# Editing a nanobody against a glyoxalase/bleomycin resistance protein/dioxygenase

The target, a glyoxalase/bleomycin resistance protein/dioxygenase: MVRQIAPLFFTVDIPRTLAYYKEKLGFECLGTWQDPPVYAIVARDRQVIHFRCAPPPTPNPDKYRDELLDAYLFVEDADALYAEYAAQGVEFTRGVANMPWHSREFVVKDCDGRLLAFGANL

The starting nanobody: QVQLQESGGGLVQAGGSLRLSCTYSGQAFLILSLGWFRQAPGKERETVATIMTIIGDTQYADAVKGRFTISRDNAKDTVYLEMNSLKPEDTAVYYCASRDYTDEGKVKMNWGQGTQVTVSS

Folding the sequences together gives this model.
Amino acid sequence: MVRQIAPLFFTVDIPRTLAYYKEKLGFECLGTWQDPPVYAIVARDRQVIHFRCAPPPTPNPDKYRDELLDAYLFVEDADALYAEYAAQGVEFTRGVANMPWHSREFVVKDCDGRLLAFGANL
Amino acid sequence: QVQLQESGGGLVQAGGSLRLSCTYSGQAFLILSLGWFRQAPGKERETVATIMTIIGDTQYADAVKGRFTISRDNAKDTVYLEMNSLKPEDTAVYYCASRDYTDEGKVKMNWGQGTQVTVSS
């Protein structure tokens, strides 16, 4: 039985990434390892993201044209979260809207250019 | 909650070797790390060695670097401490611990009951 799944993202600047995820996206840091940190774990609502200090892979050149997501977060209230993130000055590549696949969702561009979708069932 | 039980402590002469074992069971949302700690009489509990559960990264106190090795057997839910070149100053109660992210959304340390290691000169 698969118990959990969590993305592992690469960043060359773990402290900056932790600050962004805490201050903009409402995650808390569960821990860092070594000094300077080479690995970190953040969580929100028991959903976990891992960060490793490494150069990110070269993105697909069509990433932003084709909206090649790095993660999809299923949420209970997309409008409330969208409003929270807008108040924090989060960069959106797609504003909150109803989609043809029965989802109300938006897309965030994070501090390292990752695309995170947040969606709720209609 | 994670539960831990240590074994393998005892009396050993200086320069000798000993292996501690710790089995862990129960549930946490996510076990972040496992480690060994020790407490000598009249002193504070101190970190000896830790292992990160996700990537296997290890860290050691300076006093034990090169002499102690932490390792993990995921199939047996067991973490080990191999102690070589033991010195009388290594005498302590050794505790296994886990650092967990709980179902309540908190980071918590869970401790075993400890096992005595005594190094005679």
């Amino acid at each position: 039985m698969v118990r959990q799944i969590a993305p592992l993202f690469f960043t060359v600047d773990i402290p900056r990434t932790l600050a962004y995820y805490k201050e903009k996206l409402g995650f808390e840091c569960l821990g860092t390892w070594q000094d300077p940190p080479v690995y970190a774990i953040v969580a929100r609502d028991r959903q976990v993201i891992h960060f490793r200090c490494a150069p990110p892979p070269t993105p697909n050149p069509d990433k932003y044209r084709d909206e090649l997501l790095d993660a999809y977060l299923f949420v209970e209230d997309a409008d409330a979260l969208y409003a929270e993130y807008a108040a924090q000055g989060v960069e959106f590549t797609r504003g909150v809207a109803n989609m043809p696949w029965h989802s109300r969702e938006f897309v965030v561009k994070d501090c390292d250019g990752r695309l995170l979708a947040f969606g709720a069932n209609l | 909650q994670v539960q831990l039980q240590e074994s393998g402590g005892g009396l050993v002469q200086a320069g000798g070797s000993l292996r501690l074992s710790c089995t862990y069971s129960g549930q946490a949302f996510l076990i972040l790390s496992l480690g060994w700690f020790r407490q000598a009489p009249g002193k504070e509990r101190e970190t000896v060695a830790t292992i990160m559960t996700i990537i296997g990264d290890t860290q050691y106190a300076d006093a034990v670097k090169g002499r102690f090795t932490i390792s993990r057997d995921n199939a047996k839910d067991t973490v080990y401490l191999e102690m070589n070149s033991l010195k009388p100053e290594d005498t302590a109660v050794y505790y296994c611990a886990s650092r967990d992210y709980t179902d309540e959304g908190k980071v918590k340390m869970n401790w075993g009951q400890g096992t005595q290691v005594t190094v005679s000169s």

The site lies mostly on the target's strands, which display hydrophobic Leu30, Trp33, Tyr39 and Ile41, while its loops contribute polar Gln4, Gln34, Asp45 and Arg46. Numbering is sequential along each chain, with no antibody scheme.

Every structure and outcome here is computed by a predictive model, not measured in an assay. Each variant is compared with the parent sequence, meaning the best nanobody up to that point.

## Contacts across the three CDRs

Phe29Gln + Tyr101Asn + Val107Thr weakens predicted binding. In the parent sequence, Phe29 rests against target Gln4 and Arg46, Tyr101 covers target Leu30, Ala43 and Arg46, and Val107 also meets that leucine. The model cannot place the variant reliably. Smaller polar side chains probably cover this surface poorly, though no single edit can be blamed.

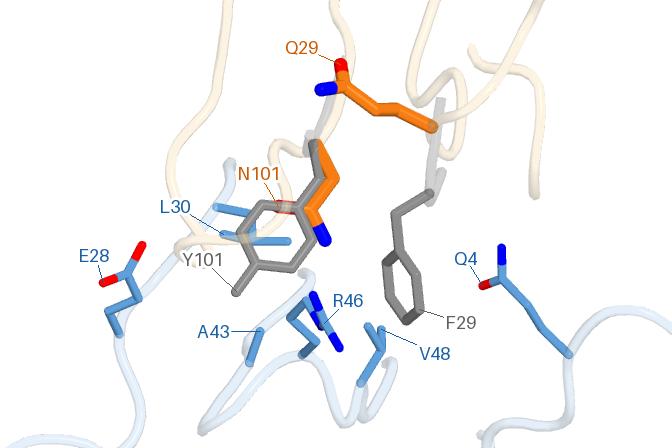
Tyr101Asn and Phe29Gln, laid onto the parent's pose near target Gln4, Leu30 and Arg46, with old side chains gray, new ones orange and target residues blue. Dashes in these pictures mark polar contacts in a single prediction; only those that persist from model to model count as bonds in the text.

With Ile54Lys + Ile55Val + Arg99Asn, predicted binding is weaker. The binder's Ile54 and Ile55 lie against target His50 and Tyr39 respectively, and its Arg99 hydrogen-bonds to the backbone of target Leu30. The new contacts are uncertain, but the added charge in CDR2 or the shorter reach at 55 and 99 could be responsible.

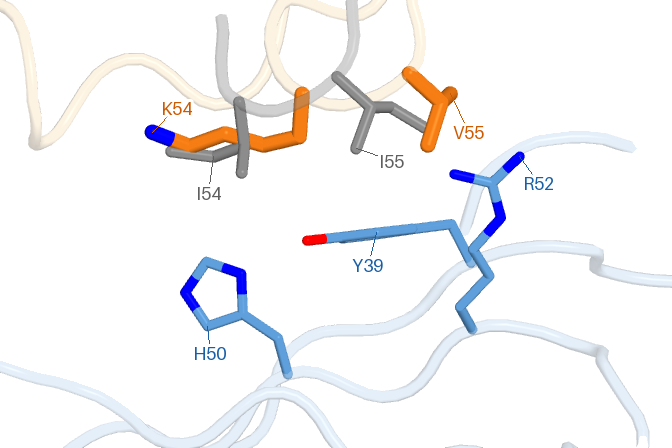
Ile54Lys and Ile55Val beside target Tyr39 and His50.

Phe29Glu + Leu32Trp + Ile55Met + Asp57Ser is also predicted to bind more weakly. Binder Leu32 normally sits against target Leu30 and Trp33, and binder Asp57 hydrogen-bonds to target Gln34. Tryptophan may crowd the leucine's spot, and glutamate removes the ring at 29, but there is no dependable pose to check either idea.

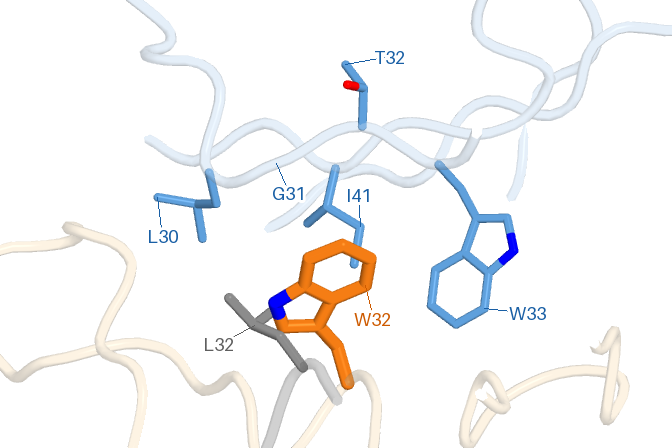
Leu32Trp near target Leu30, Trp33 and Ile41.

## CDR3 at target Leu30 and Arg46

For Asp57Ser + Tyr101Asn + Asp103Asn + Gly105Asp, predicted binding weakens, and the docking becomes uncertain. Binder Asp103 bonds to target Arg46 through its backbone, which asparagine could also do, and binder Gly105 only grazes target Glu28. Losing the broad ring of binder Tyr101 is a plausible cause, though it is not isolated.

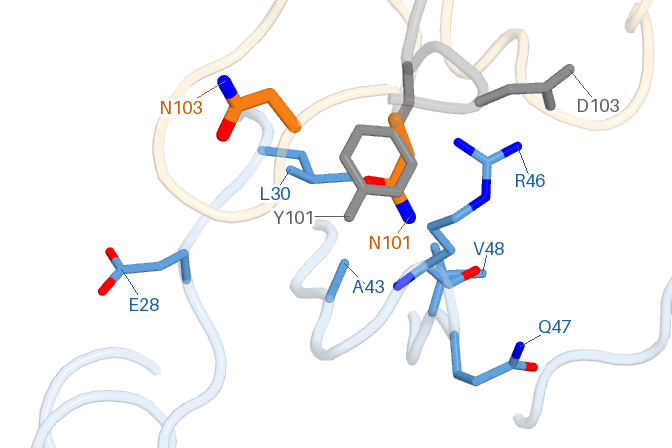
Tyr101Asn and Asp103Asn with target Leu30, Ala43 and Arg46.

Arg99Val alone gives weaker predicted binding. Valine's side chain cannot donate the arginine's hydrogen bond to the backbone of target Leu30, and the model no longer settles on a pose. This suggests that the position needs a long donor.

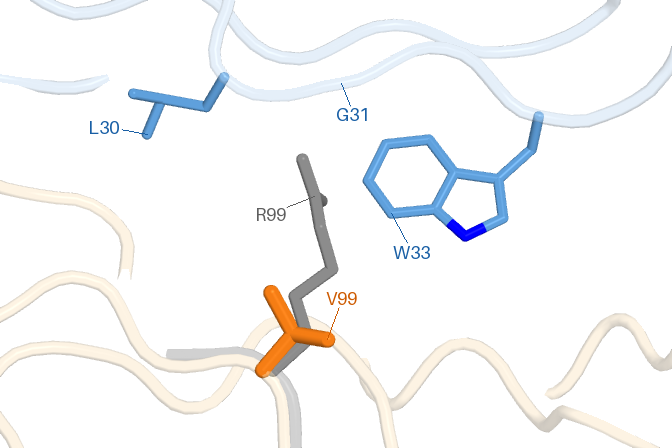
Arg99Val next to target Leu30, Gly31 and Trp33.

## The target's aromatic patch and its surroundings

Ala28Gly + Ile54Trp + Asp57Ser leaves predicted binding about the same. Binder Gly28 makes a backbone hydrogen bond to target Arg3, which alanine only brushes. Binder Trp54 extends the contact with target His50 to target Tyr39 and Ile41, and binder Ser57 keeps the bond to target Gln34. The extra contacts bring no net gain, so these edits are not kept.

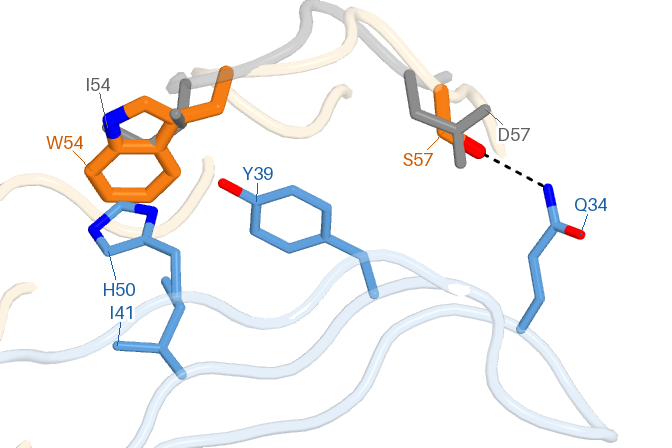
Ile54Trp and Asp57Ser among target Gln34, Tyr39, Ile41 and His50.

Met52Ile weakens predicted binding by itself. The methionine lies against target Trp33 and Tyr39, whereas the isoleucine variant has no reliable placement. Both residues are hydrophobic, so shape probably matters: a flexible, unbranched chain can adapt to aromatic rings more easily.

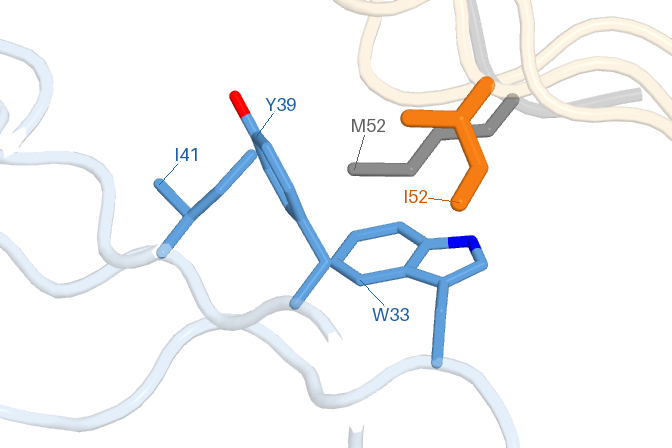
Met52Ile beside target Trp33, Tyr39 and Ile41.

Predicted binding is weaker with Phe29Tyr + Met52Val + Asp103Glu too. The new contacts cannot be trusted, but the edits at 29 and 103 preserve a ring and a charge. Valine again puts a branched residue where methionine meets target Trp33 and Tyr39, making it the likeliest cause.

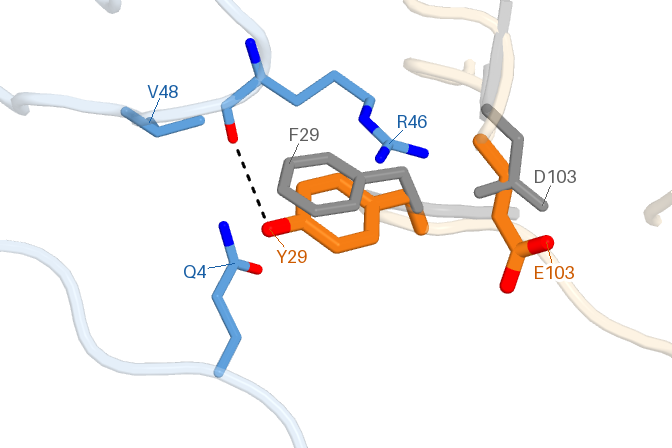
Phe29Tyr and Asp103Glu near target Gln4 and Arg46.

Phe29Leu + Leu32Arg + Asp57Thr comes out weaker in predicted binding, with its position on the target unresolved. It removes the ring facing target Gln4 and Arg46 and introduces a charge where leucine meets target Leu30 and Trp33. Either could be costly.

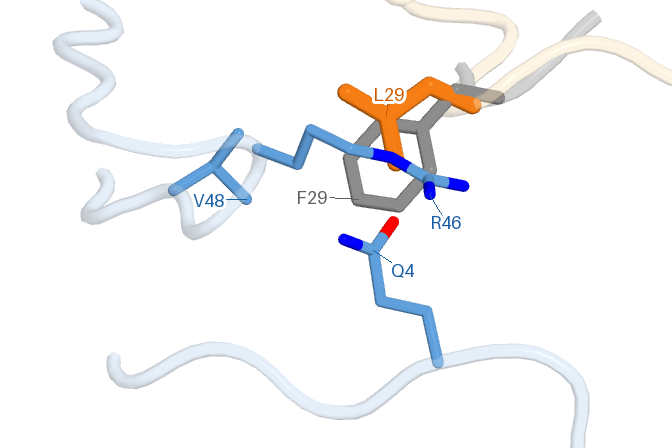
Phe29Leu with target Gln4, Arg46 and Val48.

Asp57Ala + Tyr101Ile + Asp103Trp likewise weakens predicted binding. Alanine gives up the side-chain bond to target Gln34, isoleucine may not span target Leu30, Ala43 and Arg46 as tyrosine does, and tryptophan adds bulk nearby. Without a firm pose, these remain possibilities.

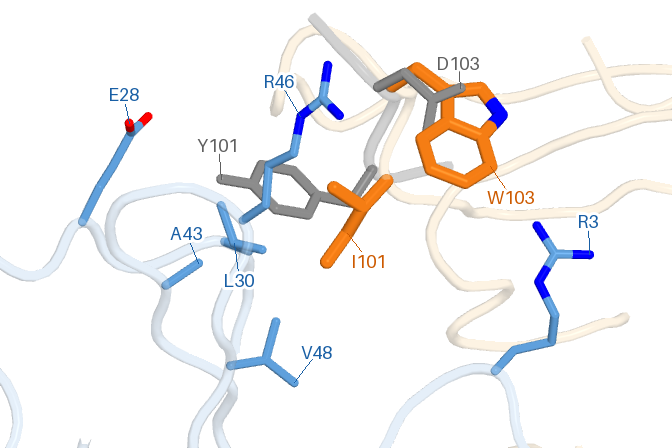
Tyr101Ile and Asp103Trp near target Leu30, Ala43 and Arg46.

## CDR2 along target Trp33, Gln34 and Tyr39

Met52Leu + Ile54Leu + Ile55Thr has weaker predicted binding. It reshapes the side chains touching target Trp33, Tyr39 and His50 all at once, and no clear binding mode emerges. The result fits a preference for methionine at 52 without isolating it.

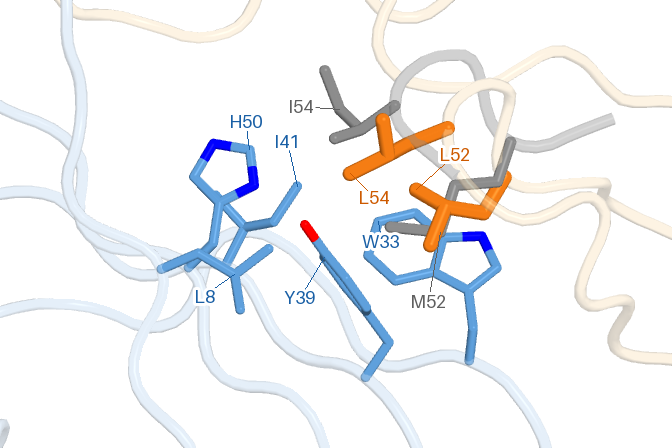
Met52Leu and Ile54Leu beside target Trp33, Tyr39 and His50.

Asp57Ile makes predicted binding much stronger, and this variant becomes the parent sequence. Where aspartate hydrogen-bonds to target Gln34, isoleucine nestles against target Trp33, Gln34, Val38 and Tyr39. The binder's Thr58 backbone and Gln59 now hydrogen-bond to that glutamine, while its Ile54 loses contact with target His50. The likely lesson is that a polar contact can be worth trading for hydrophobic burial when neighbors can take over the hydrogen bonding.

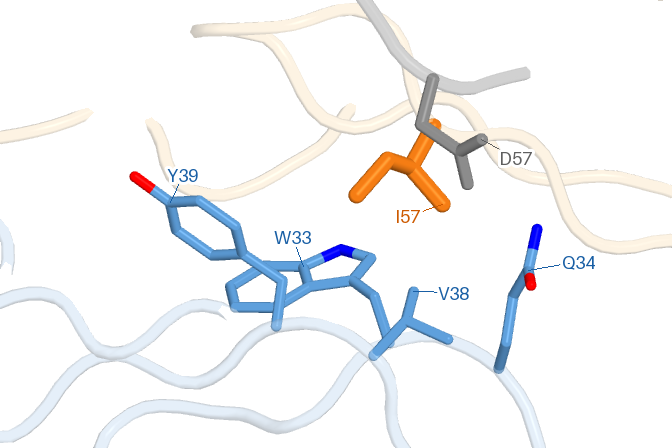
Asp57Ile among target Trp33, Gln34, Val38 and Tyr39.

## The Arg46 edge and the neighboring strands

Phe29Tyr + Asp103Tyr + Gly105Glu + Val107Leu strengthens predicted binding, and all four edits carry forward. Binder Tyr29 keeps phenylalanine's contacts and adds a hydrogen bond to the backbone of target Arg46. Binder Glu105 reaches target Asp45 and Arg46, despite sharing the aspartate's charge. The binder's Tyr103 loses the backbone bond to that arginine, its Leu107 stays on target Leu30, and its Ile54 regains target His50.

The credit cannot be divided among these edits. Still, seeing Phe29Tyr here supports the suspicion that Met52Val is what hurts the earlier variant containing both.

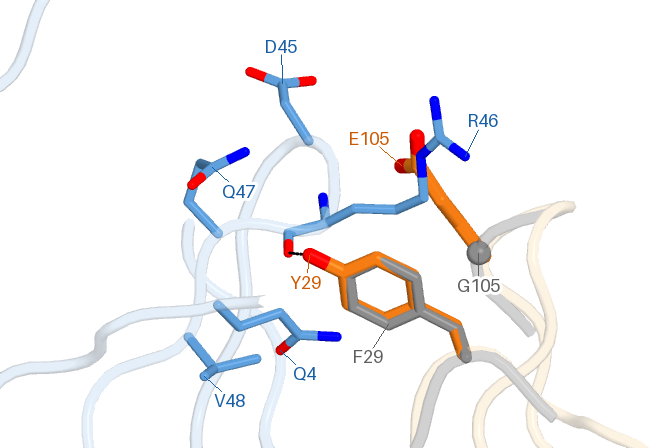
Phe29Tyr and Gly105Glu around target Gln4, Asp45 and Arg46.

With Thr53Ala + Ile55Ala + Lys108Glu, predicted binding is stronger again, giving a new parent sequence. Binder Ala55 still touches target Tyr39, while positions 53 and 108 make no consistent target contact before or after. Binder Ser33 gains a hydrogen bond to target Trp33, and binder Ile54 leaves target His50. Smaller side chains may let CDR2 settle differently, but the contacts do not clearly explain the gain.

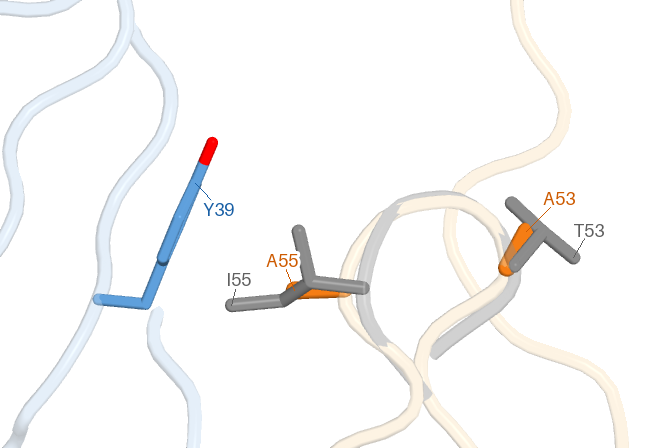
Ile55Ala and Thr53Ala with target Tyr39.

Leu32Met + Ile57Val + Tyr101Asp + Leu107Phe makes predicted binding far weaker and is set aside. The edits at 32, 101 and 107 all alter side chains covering target Leu30, with aspartate putting a charge in place of a ring. Valine also trims the residue facing target Trp33, Gln34 and Tyr39. Disrupted packing in both areas is plausible, though the variant's pose is too uncertain to show it.

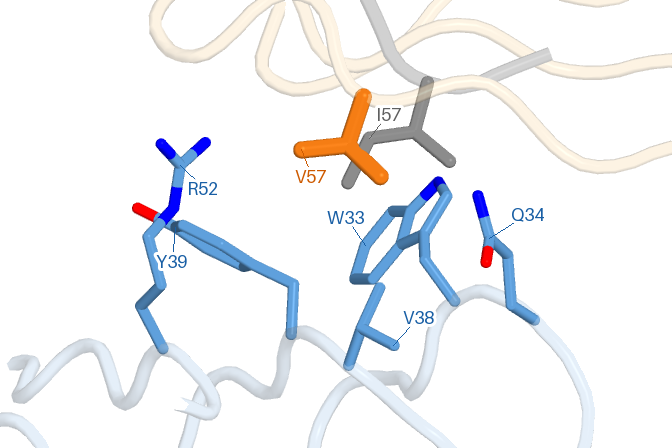
Ile57Val near target Trp33, Gln34 and Tyr39.

## The whole interface

The best design carries Phe29Tyr + Thr53Ala + Ile55Ala + Asp57Ile + Asp103Tyr + Gly105Glu + Val107Leu + Lys108Glu. Its predicted binding is far stronger than the starting nanobody's, and its interface is modelled with confidence.

Its sequence: QVQLQESGGGLVQAGGSLRLSCTYSGQAYLILSLGWFRQAPGKERETVATIMAIAGITQYADAVKGRFTISRDNAKDTVYLEMNSLKPEDTAVYYCASRDYTYEEKLEMNWGQGTQVTVSS

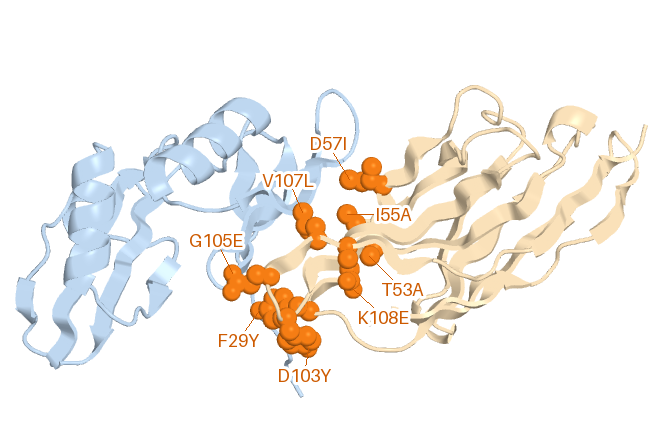
The final complex, with the target pale blue, the binder pale orange and side chains that differ from the start as orange spheres.

At target Trp33 and Tyr39, the predictions favor hydrophobic side chains of suitable shape: isoleucine at binder position 57, the only gain traced to a single edit, and flexible methionine at 52. Alanine suffices at 55. Around target Leu30, they favor keeping binder Leu32 and Tyr101, an aliphatic residue at 107, and Arg99 as a long hydrogen-bond donor.

At target Arg46, the favored arrangement has an aromatic residue at binder position 29. In the final model, binder Glu105 also forms a salt bridge with that arginine, and the backbone bond from binder position 103 returns.

The predictions argue against branched residues at binder position 52 and short ones at 99. Less directly, since the evidence comes from combined edits, they also discourage replacing binder Leu32 or removing the rings at 29 and 101.